Variants of a minibinder against an enoyl-CoA hydratase/isomerase family protein

The target was a bacterial enoyl-CoA hydratase/isomerase family protein: MTENPLLYEKDGAVARVTLNRTGAINAFTIEMRDLLWEHLGAIRDDPDIRVAIFRGAGDRGFSAGADIAEFGSGPSLYDSRRARRERDVWGLMLTIDKPLIAQLHGFALGAGLELSLCCDFRIAADDAVLGLPEVKLGYIPSAGGTQLLPRAVRSSLAREMILTGEPIGSRRALAAGLVHAVTTTARLDDEASLLAAKLCAQPRSAIGAAKRALAASLETSLESGLAVERALAGALQAQGAGDGR

The starting design was a minibinder of 75 residues: SEPRPDGLSDEEFEAAKEKLRRTVQKFIDNPDNGLNDAEKQQLRDKVEELVAAGDATAFYMEIFVAITEILMAKR

In silico complex, binder last:
Amino acid sequence: MTENPLLYEKDGAVARVTLNRTGAINAFTIEMRDLLWEHLGAIRDDPDIRVAIFRGAGDRGFSAGADIAEFGSGPSLYDSRRARRERDVWGLMLTIDKPLIAQLHGFALGAGLELSLCCDFRIAADDAVLGLPEVKLGYIPSAGGTQLLPRAVRSSLAREMILTGEPIGSRRALAAGLVHAVTTTARLDDEASLLAAKLCAQPRSAIGAAKRALAASLETSLESGLAVERALAGALQAQGAGDGR
Amino acid sequence: SEPRPDGLSDEEFEAAKEKLRRTVQKFIDNPDNGLNDAEKQQLRDKVEELVAAGDATAFYMEIFVAITEILMAKR
Repeated sequence: MTENPLLYEKDGAVARVTLNRTGAINAFTIEMRDLLWEHLGAIRDDPDIRVAIFRGAGDRGFSAGADIAEFGSGPSLYDSRRARRERDVWGLMLTIDKPLIAQLHGFALGAGLELSLCCDFRIAADDAVLGLPEVKLGYIPSAGGTQLLPRAVRSSLAREMILTGEPIGSRRALAAGLVHAVTTTARLDDEASLLAAKLCAQPRSAIGAAKRALAASLETSLESGLAVERALAGALQAQGAGDGR
Repeated sequence: SEPRPDGLSDEEFEAAKEKLRRTVQKFIDNPDNGLNDAEKQQLRDKVEELVAAGDATAFYMEIFVAITEILMAKR
């Protein structure tokens, strides 16, 4: 019996996206990627949605990845261009100016961890195991891990995880700042929902502008990033940002 | 006919099986991989289990998990 592999639930201002291939530790397929593209579009464009939460169904984990060949290594230039056009879900995810929360339990490996690195927050259960093991098999993280991980943790830990392929547990991830909080698996849904509620309480335009300014800090020089910050702050002021809604 | 769950043609799937076997064997043959003989055999058995199950999207994900479980148990 075929189950929907990527659930989308709208709960007030919160969208919940659930990876739902539990028999395969939520491994990404082409169908799942295409559904994720649709759900990300809905999150971006739905004026009622303020925050999105990404989570995995089942006991084994959030997601242990995807076939590397599908996400960046097509056999020809034409196939790579088509695959990127149809499958650049990580790129789309990085453009969303609404807050994104990843709920991590069990295995968050490979493309699964890379998806979570596209989020603004990662909340982990105490059983979480996080890793980018690709080098052990002669590959590299190819969905953003080599770029996003060293922007989320100190260089020494990013190099250890990527160059050795060795995983870390939730407590080490917390100490390194890779995850925002660690909780029990039983409390994980509640903790993510509490964070989402805090984010929903903030003015939408201010949150969006702040997220865009934070992204500039990761991509530009300090001088250029400060120019982006000034422009975003000025645009909010000009639009009557004090209306507070 | 129904598309494969991994989106591959039958010929592409046969190639994916051969690639998985070769890739994992190369890891097993690395003398510094930290695995004992029993653990190496577990990986060989896992590869054949995955090949028989017929979903190439599960190939590398399940191997990553198997390696991770082995390494975490040693630590």

All structures and binding effects described here were predicted by computation, and none was measured.

1. The first variant put glutamate in place of Val65, on the binder's third helix, where valine had rested against the target's Ile25 and Phe107. In silico, the mutation sharply lowered predicted affinity for the target. No reliable pose emerged, so there were no new contacts to inspect. A charged carboxylate probably made a poor substitute for a compact hydrocarbon beside two nonpolar side chains. The starting design remained the incumbent, the best design so far and the one on which each new variant was built.

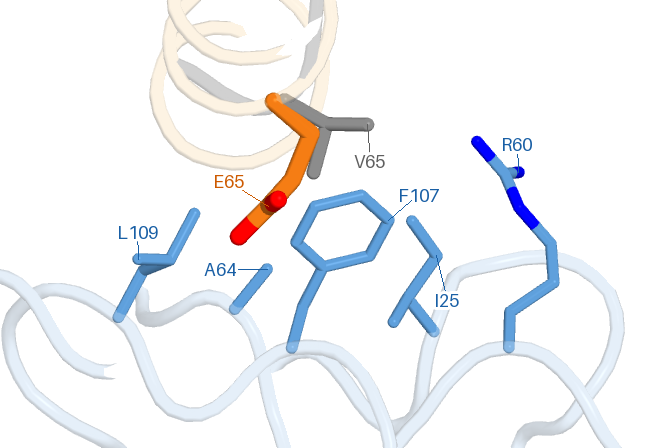
Glutamate (orange) in place of the binder's Val65 (gray), laid onto the earlier design's pose, with target residues including Ile25, Arg60 and Phe107 in blue. These views use one predicted model apiece and draw its polar contacts as dashes; a bond that most other predictions lack is treated as absent in the text.

2. Threonine went in place of Ile67, a third-helix residue that lay against the target's Lys136. Upon this mutation, the complex was predicted to form less readily, and isoleucine stayed. The binder could not be placed with confidence. Lysine carries its charge on a long hydrocarbon stem, and the shorter, more polar threonine may have covered that stem less well.

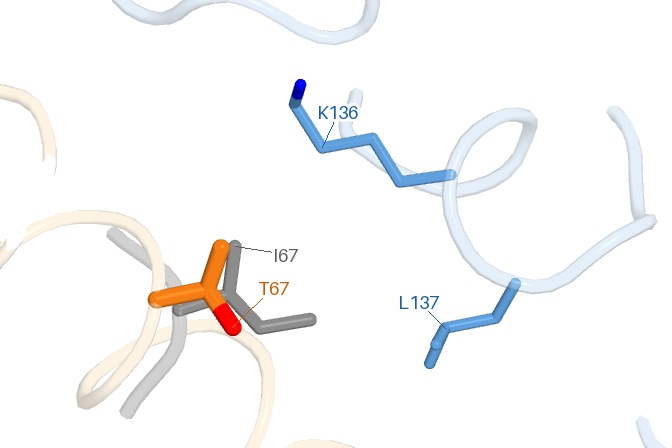
Threonine in place of the binder's Ile67, with the target's Lys136 and Leu137.

3. This variant combined asparagine in place of Phe59, on the third helix, with glutamine in place of Arg75, at the binder's tail. Neither original residue touched the target consistently. For the binder carrying both, predicted association was on par with the incumbent, and neither was kept. The new side chains also found no lasting partner. Elsewhere, the binder's Lys19 gained a hydrogen bond to the backbone of the target's Gly72, and its Phe64 and Leu71 reached the target's Phe71 and Glu166, respectively, without evident benefit.

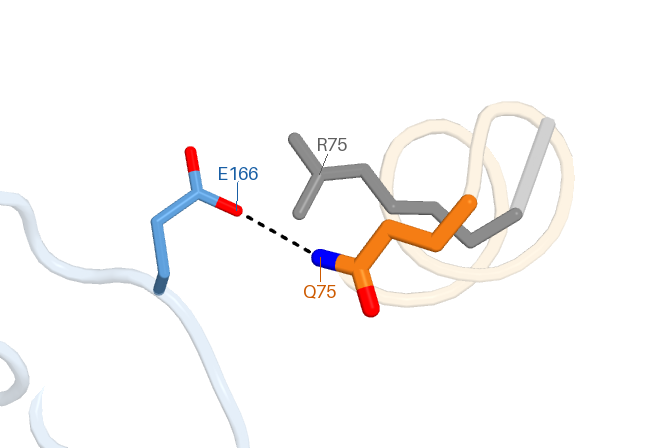
Glutamine in place of the binder's Arg75, with the target's Glu166.

4. On the first helix, arginine went in place of Lys19, which only grazed the target's Tyr139. In silico, the mutation left expected affinity about where it was, and lysine was retained. Arginine brushed the target's Ser73 and Tyr139, while the binder's Met61 picked up the target's Ala66. Exchanging one long, positive side chain for another at the rim apparently mattered little.

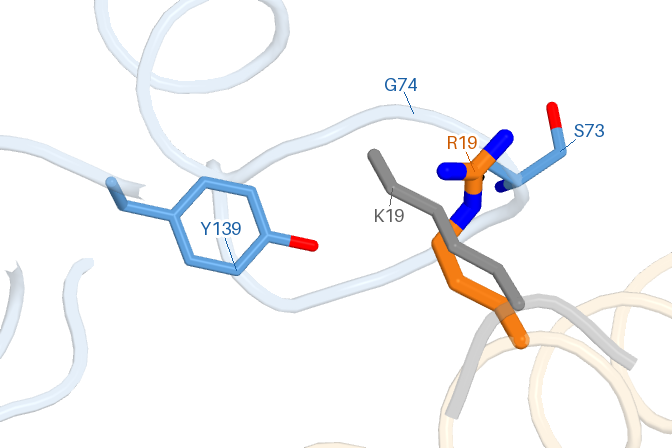
Arginine in place of the binder's Lys19, with the target's Ser73, Gly74 and Tyr139.

5. Next came phenylalanine in place of Asp6 and glutamine in place of Phe64. Asp6, in a binder loop, skimmed the target's Glu70, while Phe64, on the third helix, sat against the target's Pro133, Glu134 and Leu137. Upon the double mutation, the modelled complex formed less readily, and the incumbent stood. There was no dependable pose. Losing a broad aromatic surface at the interface seemed the likelier cause, although neither mutation was tested alone.

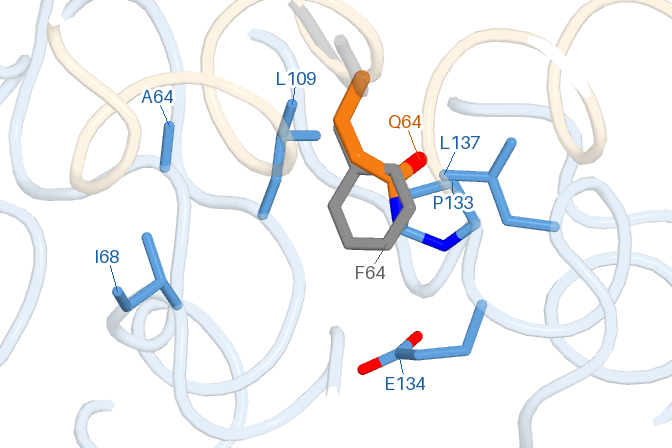
Glutamine in place of the binder's Phe64, with target residues including Pro133, Glu134 and Leu137.

6. Proline went in place of Met61, early in the third helix, where methionine had touched the target's Ala24, Ile25, Ala27 and Ala64. For the binder carrying proline, predicted association was strongly favored over the incumbent, and this variant took its place. Pro61 kept the target's Ala27 and Ala64, gave up Ala24 and Ile25, and added Gly65 and Ala66. Proline often strains a helix, but here its compact ring may have fitted the small residues of the target's loops better than a long, flexible methionine. The gain came even though the binder's Lys46 now lay near another positive charge, the target's Arg60.

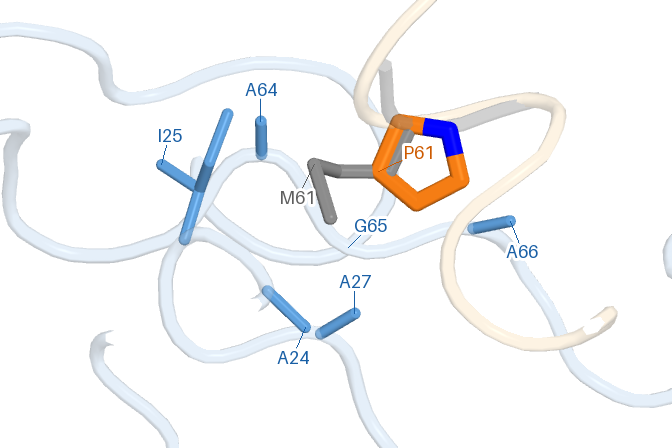
Proline in place of the binder's Met61, with the target's Ala24, Ile25, Ala27, Ala64, Gly65 and Ala66.

7. With Pro61 carried forward, the third helix received leucine in place of Val65 and tryptophan in place of Thr68. The valine had contacted the target's Ile25 and Phe107, and the threonine its Phe107 and Pro167. In silico, the pair greatly reduced predicted affinity and was dropped. Leu65 held only the target's Phe107, while Trp68 added the target's Val129 to threonine's partners. The pose shifted: the binder's Ala16 and Lys19 gained contacts, but its Phe27 lost the target's Leu137 and its Pro61 lost the target's Ala27. The added bulk may have levered the helix out of position, though the blame could not be assigned to either mutation.

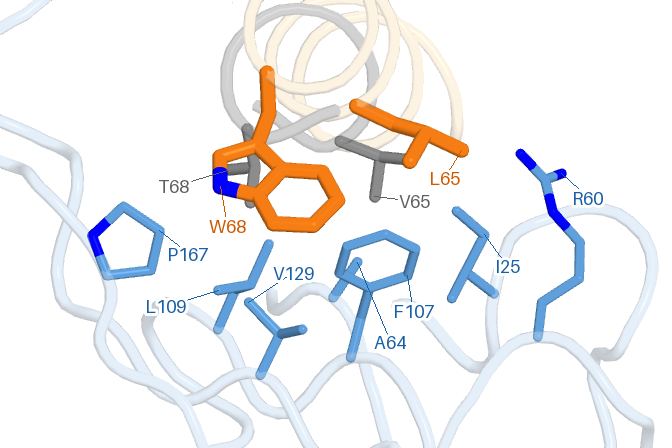
Leucine and tryptophan in place of the binder's Val65 and Thr68, with target residues including Ile25, Phe107, Val129 and Pro167.

8. Glutamate went in place of both Val65 and Leu71 on the third helix. The valine had met the target's Ile25 and Phe107, and the leucine its Lys136. Upon these mutations, the complex was computed to form less readily, so the incumbent was unchanged. Glu65 kept valine's partners and formed a salt bridge with the target's Arg60. Glu71 bridged to the target's Lys136 and touched its Pro167, and the binder's Thr68 reached the target's Leu109. In light of the first variant, stripping water from a charge at position 65 plausibly cost more than the bridges repaid.

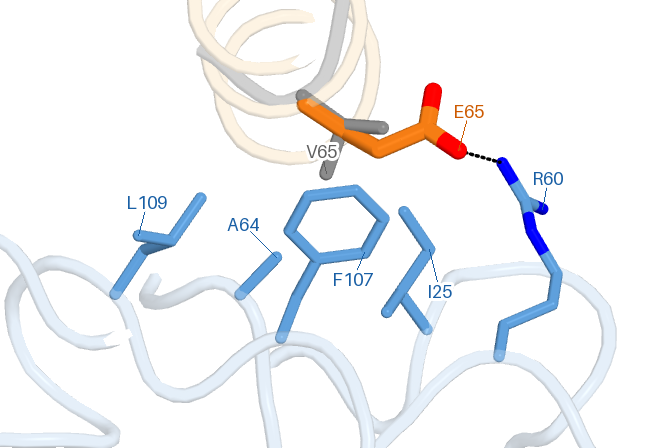
Glutamate in place of the binder's Val65, with target residues including Ile25, Arg60 and Phe107.

9. This variant had aspartate in place of Asn30, a loop residue with no stable target contact, and serine in place of Thr57, a third-helix residue that hydrogen-bonded to the target's Arg21 and leaned on its Thr29. For the binder carrying both, modelled association was level with the incumbent, which stayed. Ser57 preserved the hydrogen bond and touched the target's Asp67 instead of Thr29, while Asp30 remained unengaged. The binder's Ile63 and Ile67 also reached the target's Leu137. Serine's hydroxyl seemed able to do the work of threonine's.

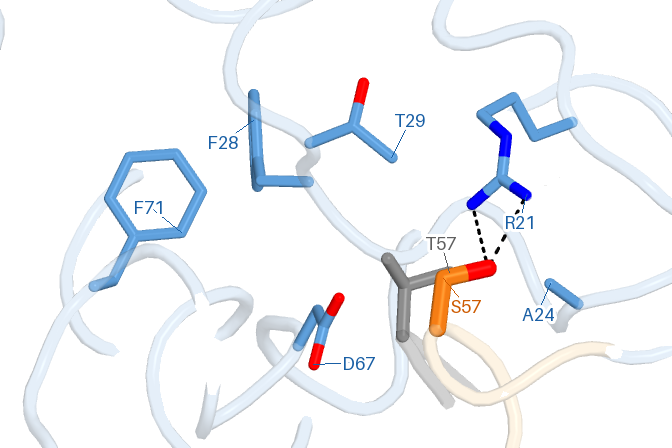
Serine in place of the binder's Thr57, with target residues including Arg21, Thr29 and Asp67.

10. Glycine went in place of Ala16, a first-helix residue in faint contact with the target's Ser73. In silico, the mutation made no real difference to predicted affinity, and it was not adopted. Glycine just brushed the target's Gly72, and the missing methyl group had presumably contributed little.

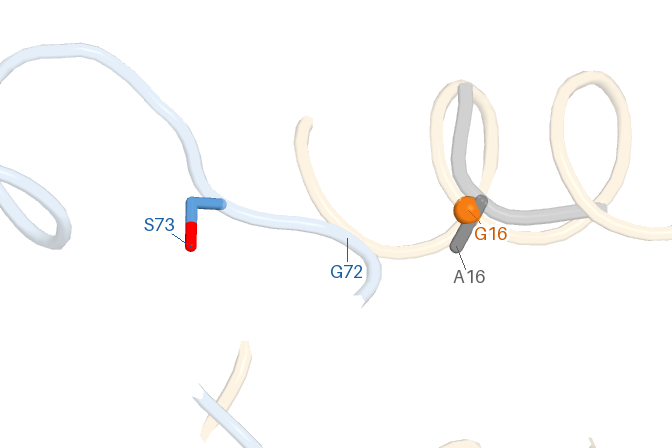
Glycine in place of the binder's Ala16, with the target's Gly72 and Ser73.

11. At the binder's tail, valine went in place of Arg75, which in this incumbent formed a salt bridge with the target's Glu166. Upon this mutation, the complex was predicted to form far less readily, and arginine stayed. No trustworthy pose was obtained. Valine could make neither a salt bridge nor a side-chain hydrogen bond, so the position may have preferred a polar residue, but the contacts did not explain so large an effect.

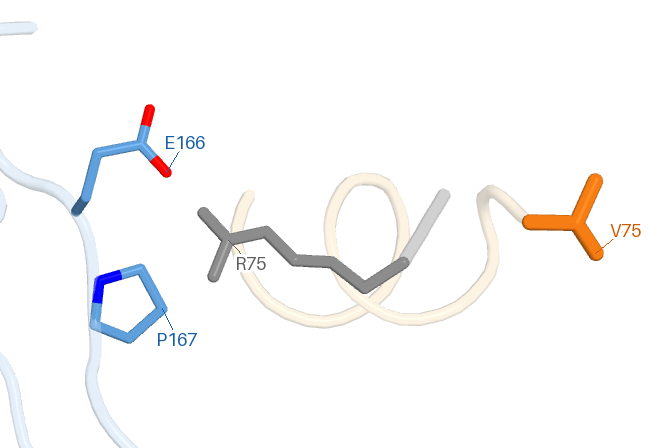
Valine in place of the binder's Arg75, laid onto the earlier design's pose, with the target's Glu166 and Pro167.

12. Serine in place of Thr57 was now paired with glutamine in place of Arg75. The threonine had engaged the target's Arg21 and Thr29, and the arginine its Glu166. For the binder carrying this pair, computed association was comparable to that of the incumbent, which was retained. Ser57 kept only the hydrogen bond to Arg21, and Gln75 had no consistent partner. The salt bridge at the tail thus looked dispensable, and its loss alone was unlikely to account for the valine result.

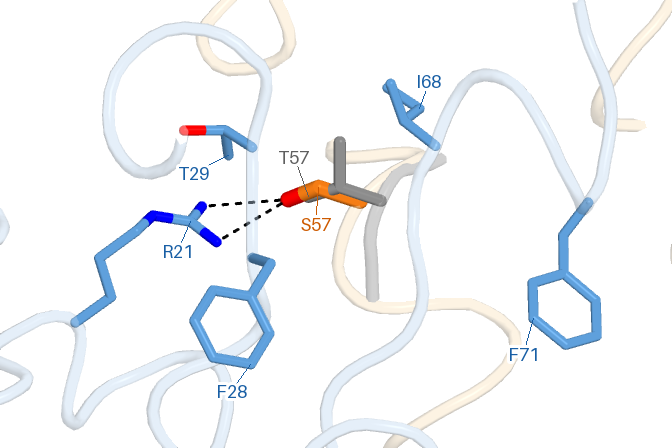
Serine in place of the binder's Thr57, with target residues including Arg21, Phe28 and Thr29.

13. Tryptophan went in place of Arg75, the binder's terminal partner for the target's Glu166. In silico, the mutation lowered expected affinity, and it was set aside. Trp75 lay across the target's Val129, Pro167, Ile168 and Gly169, and the binder adopted a different pose. The large ring may have found its own patch of surface at the expense of the overall fit.

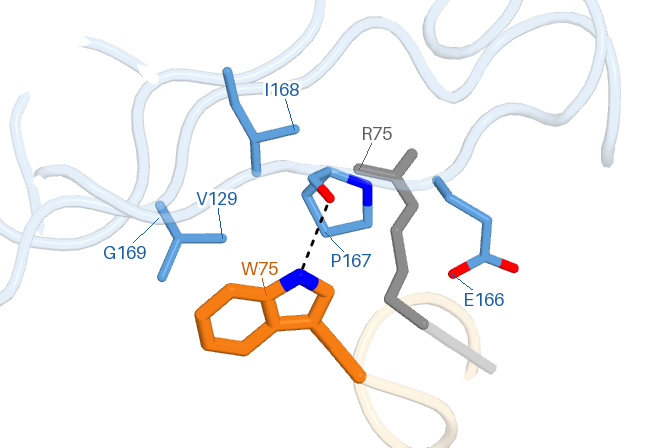
Tryptophan in place of the binder's Arg75, with the old binder laid onto the new pose and target residues including Val129, Pro167, Ile168 and Gly169.

14. Glutamate in place of Leu71 was then tried alone, at the third-helix position that rested on the target's Lys136. Upon this mutation, the modelled complex formed about as readily, and leucine stayed. Glu71 still lay along the lysine and added a salt bridge to it, perhaps gaining about as much from the charge as it lost in nonpolar contact. This tolerance pointed to the binder's Glu65 as the liability in the eighth variant.

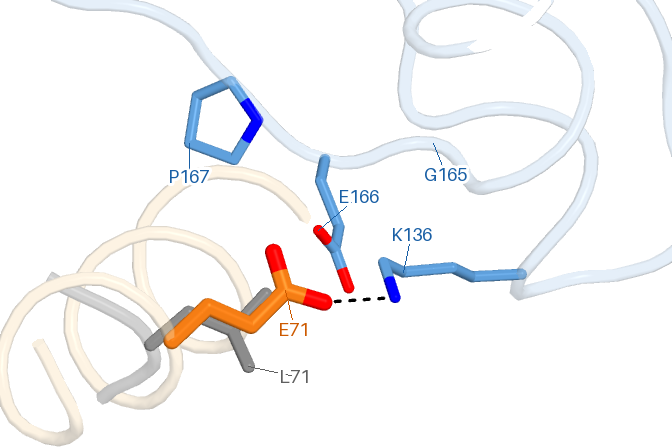
Glutamate in place of the binder's Leu71, with the target's Lys136, Gly165, Glu166 and Pro167.

15. This variant put isoleucine in place of Asp55, a loop residue salt-bridged to the target's Arg21, and tyrosine in place of Phe64, which met the target's Pro133, Glu134 and Leu137. For the binder carrying both, predicted association roughly matched the incumbent, and neither was carried forward. Ile55 made no regular contact, while Tyr64 kept all of phenylalanine's partners. Either aromatic ring seemed to serve and the bridge seemed optional, although opposing effects could have cancelled.

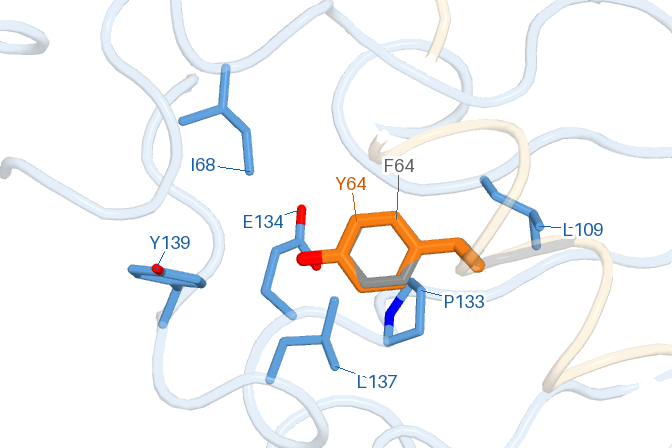
Tyrosine in place of the binder's Phe64, with target residues including Pro133, Glu134 and Leu137.

16. Aspartate in place of Leu71 came together with glutamine in place of Arg75. The leucine had touched the target's Lys136, and the arginine had paired with its Glu166. In silico, the two mutations raised predicted affinity, and both joined Pro61 in a new incumbent. Asp71 formed a salt bridge with the target's Lys136 and touched its Pro167, despite lying near the negative Glu166. Gln75 hydrogen-bonded to the backbone of that same proline. The binder's Ile63 and Ile67 gained the target's Leu137, its Thr68 gained the target's Leu109, and its Lys46 no longer sat close to the target's Arg60. Shorter polar side chains may have let the helix settle more snugly. Glutamine had brought no gain in earlier pairings, but aspartate was never tried alone, so the credit belonged to the pair.

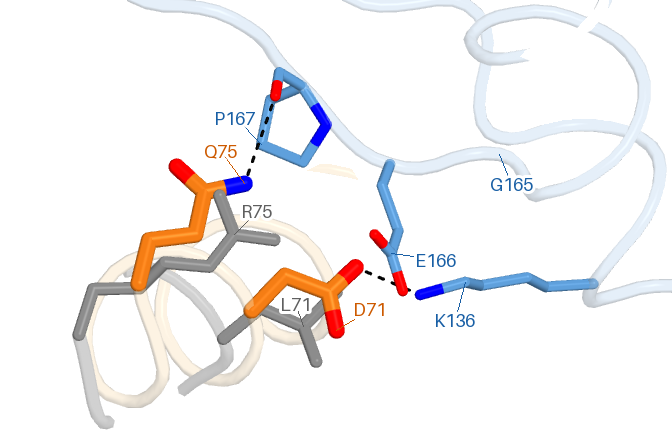
Aspartate and glutamine in place of the binder's Leu71 and Arg75, with the target's Lys136, Gly165, Glu166 and Pro167.

17. On that incumbent, aspartate went in place of Glu62, a third-helix residue that lay against the target's Ile25 and formed a salt bridge with its Arg60. Upon this mutation, the complex was expected to form less readily, and glutamate was kept. Asp62 held the bridge but lost Ile25, and the binder's Tyr60 parted from the target's Phe71. Glutamate's extra methylene group probably allowed it to pack and pair charges at once.

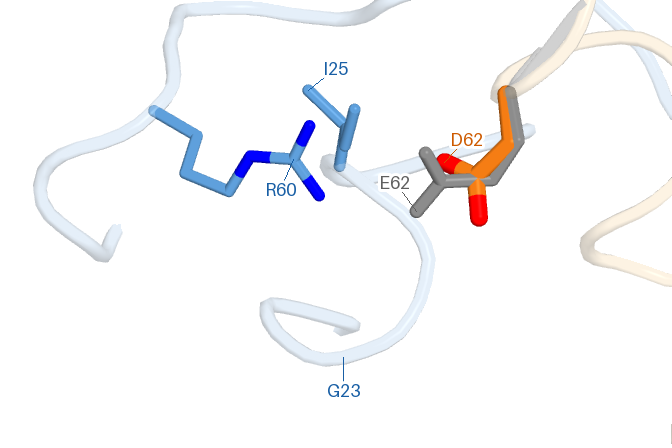
Aspartate in place of the binder's Glu62, with the target's Gly23, Ile25 and Arg60.

The best design overall was the sixteenth variant, which carried Pro61, Asp71 and Gln75, had a confidently modelled interface, and ranked far above the start in predicted binding: SEPRPDGLSDEEFEAAKEKLRRTVQKFIDNPDNGLNDAEKQQLRDKVEELVAAGDATAFYPEIFVAITEIDMAKQ

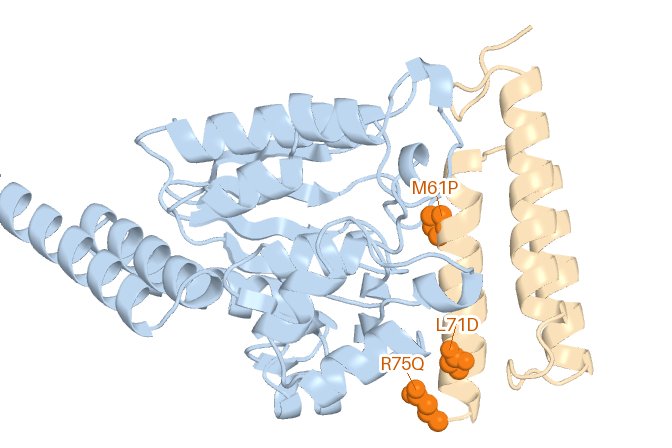
The whole final complex, with the target in pale blue, the binder in pale orange, and the binder's Pro61, Asp71 and Gln75 side chains as orange spheres.

The predictions favored an interface carried by the binder's third helix, supported by Thr23 and Phe27 of the first helix against the target's Leu137. At its center they favored close-fitting nonpolar side chains: proline at binder position 61 against the target's small loop residues, valine at 65 against its Ile25 and Phe107, isoleucine at 67 along its Lys136 and Leu137, and probably an aromatic ring at 64 beside its Pro133. Around that center they favored polar residues: glutamate at 62, long enough to reach both the target's Ile25 and Arg60, and aspartate at 71 together with glutamine at 75, facing its Lys136 and Pro167. Threonine or serine served at binder position 57, and the mutations tried at 16 and 19 made little difference.

The predictions disfavored a negative charge at binder position 65 even when it found a salt bridge, added bulk at 65 and 68 together, shorter side chains at 62 or 67, and valine or tryptophan at 75.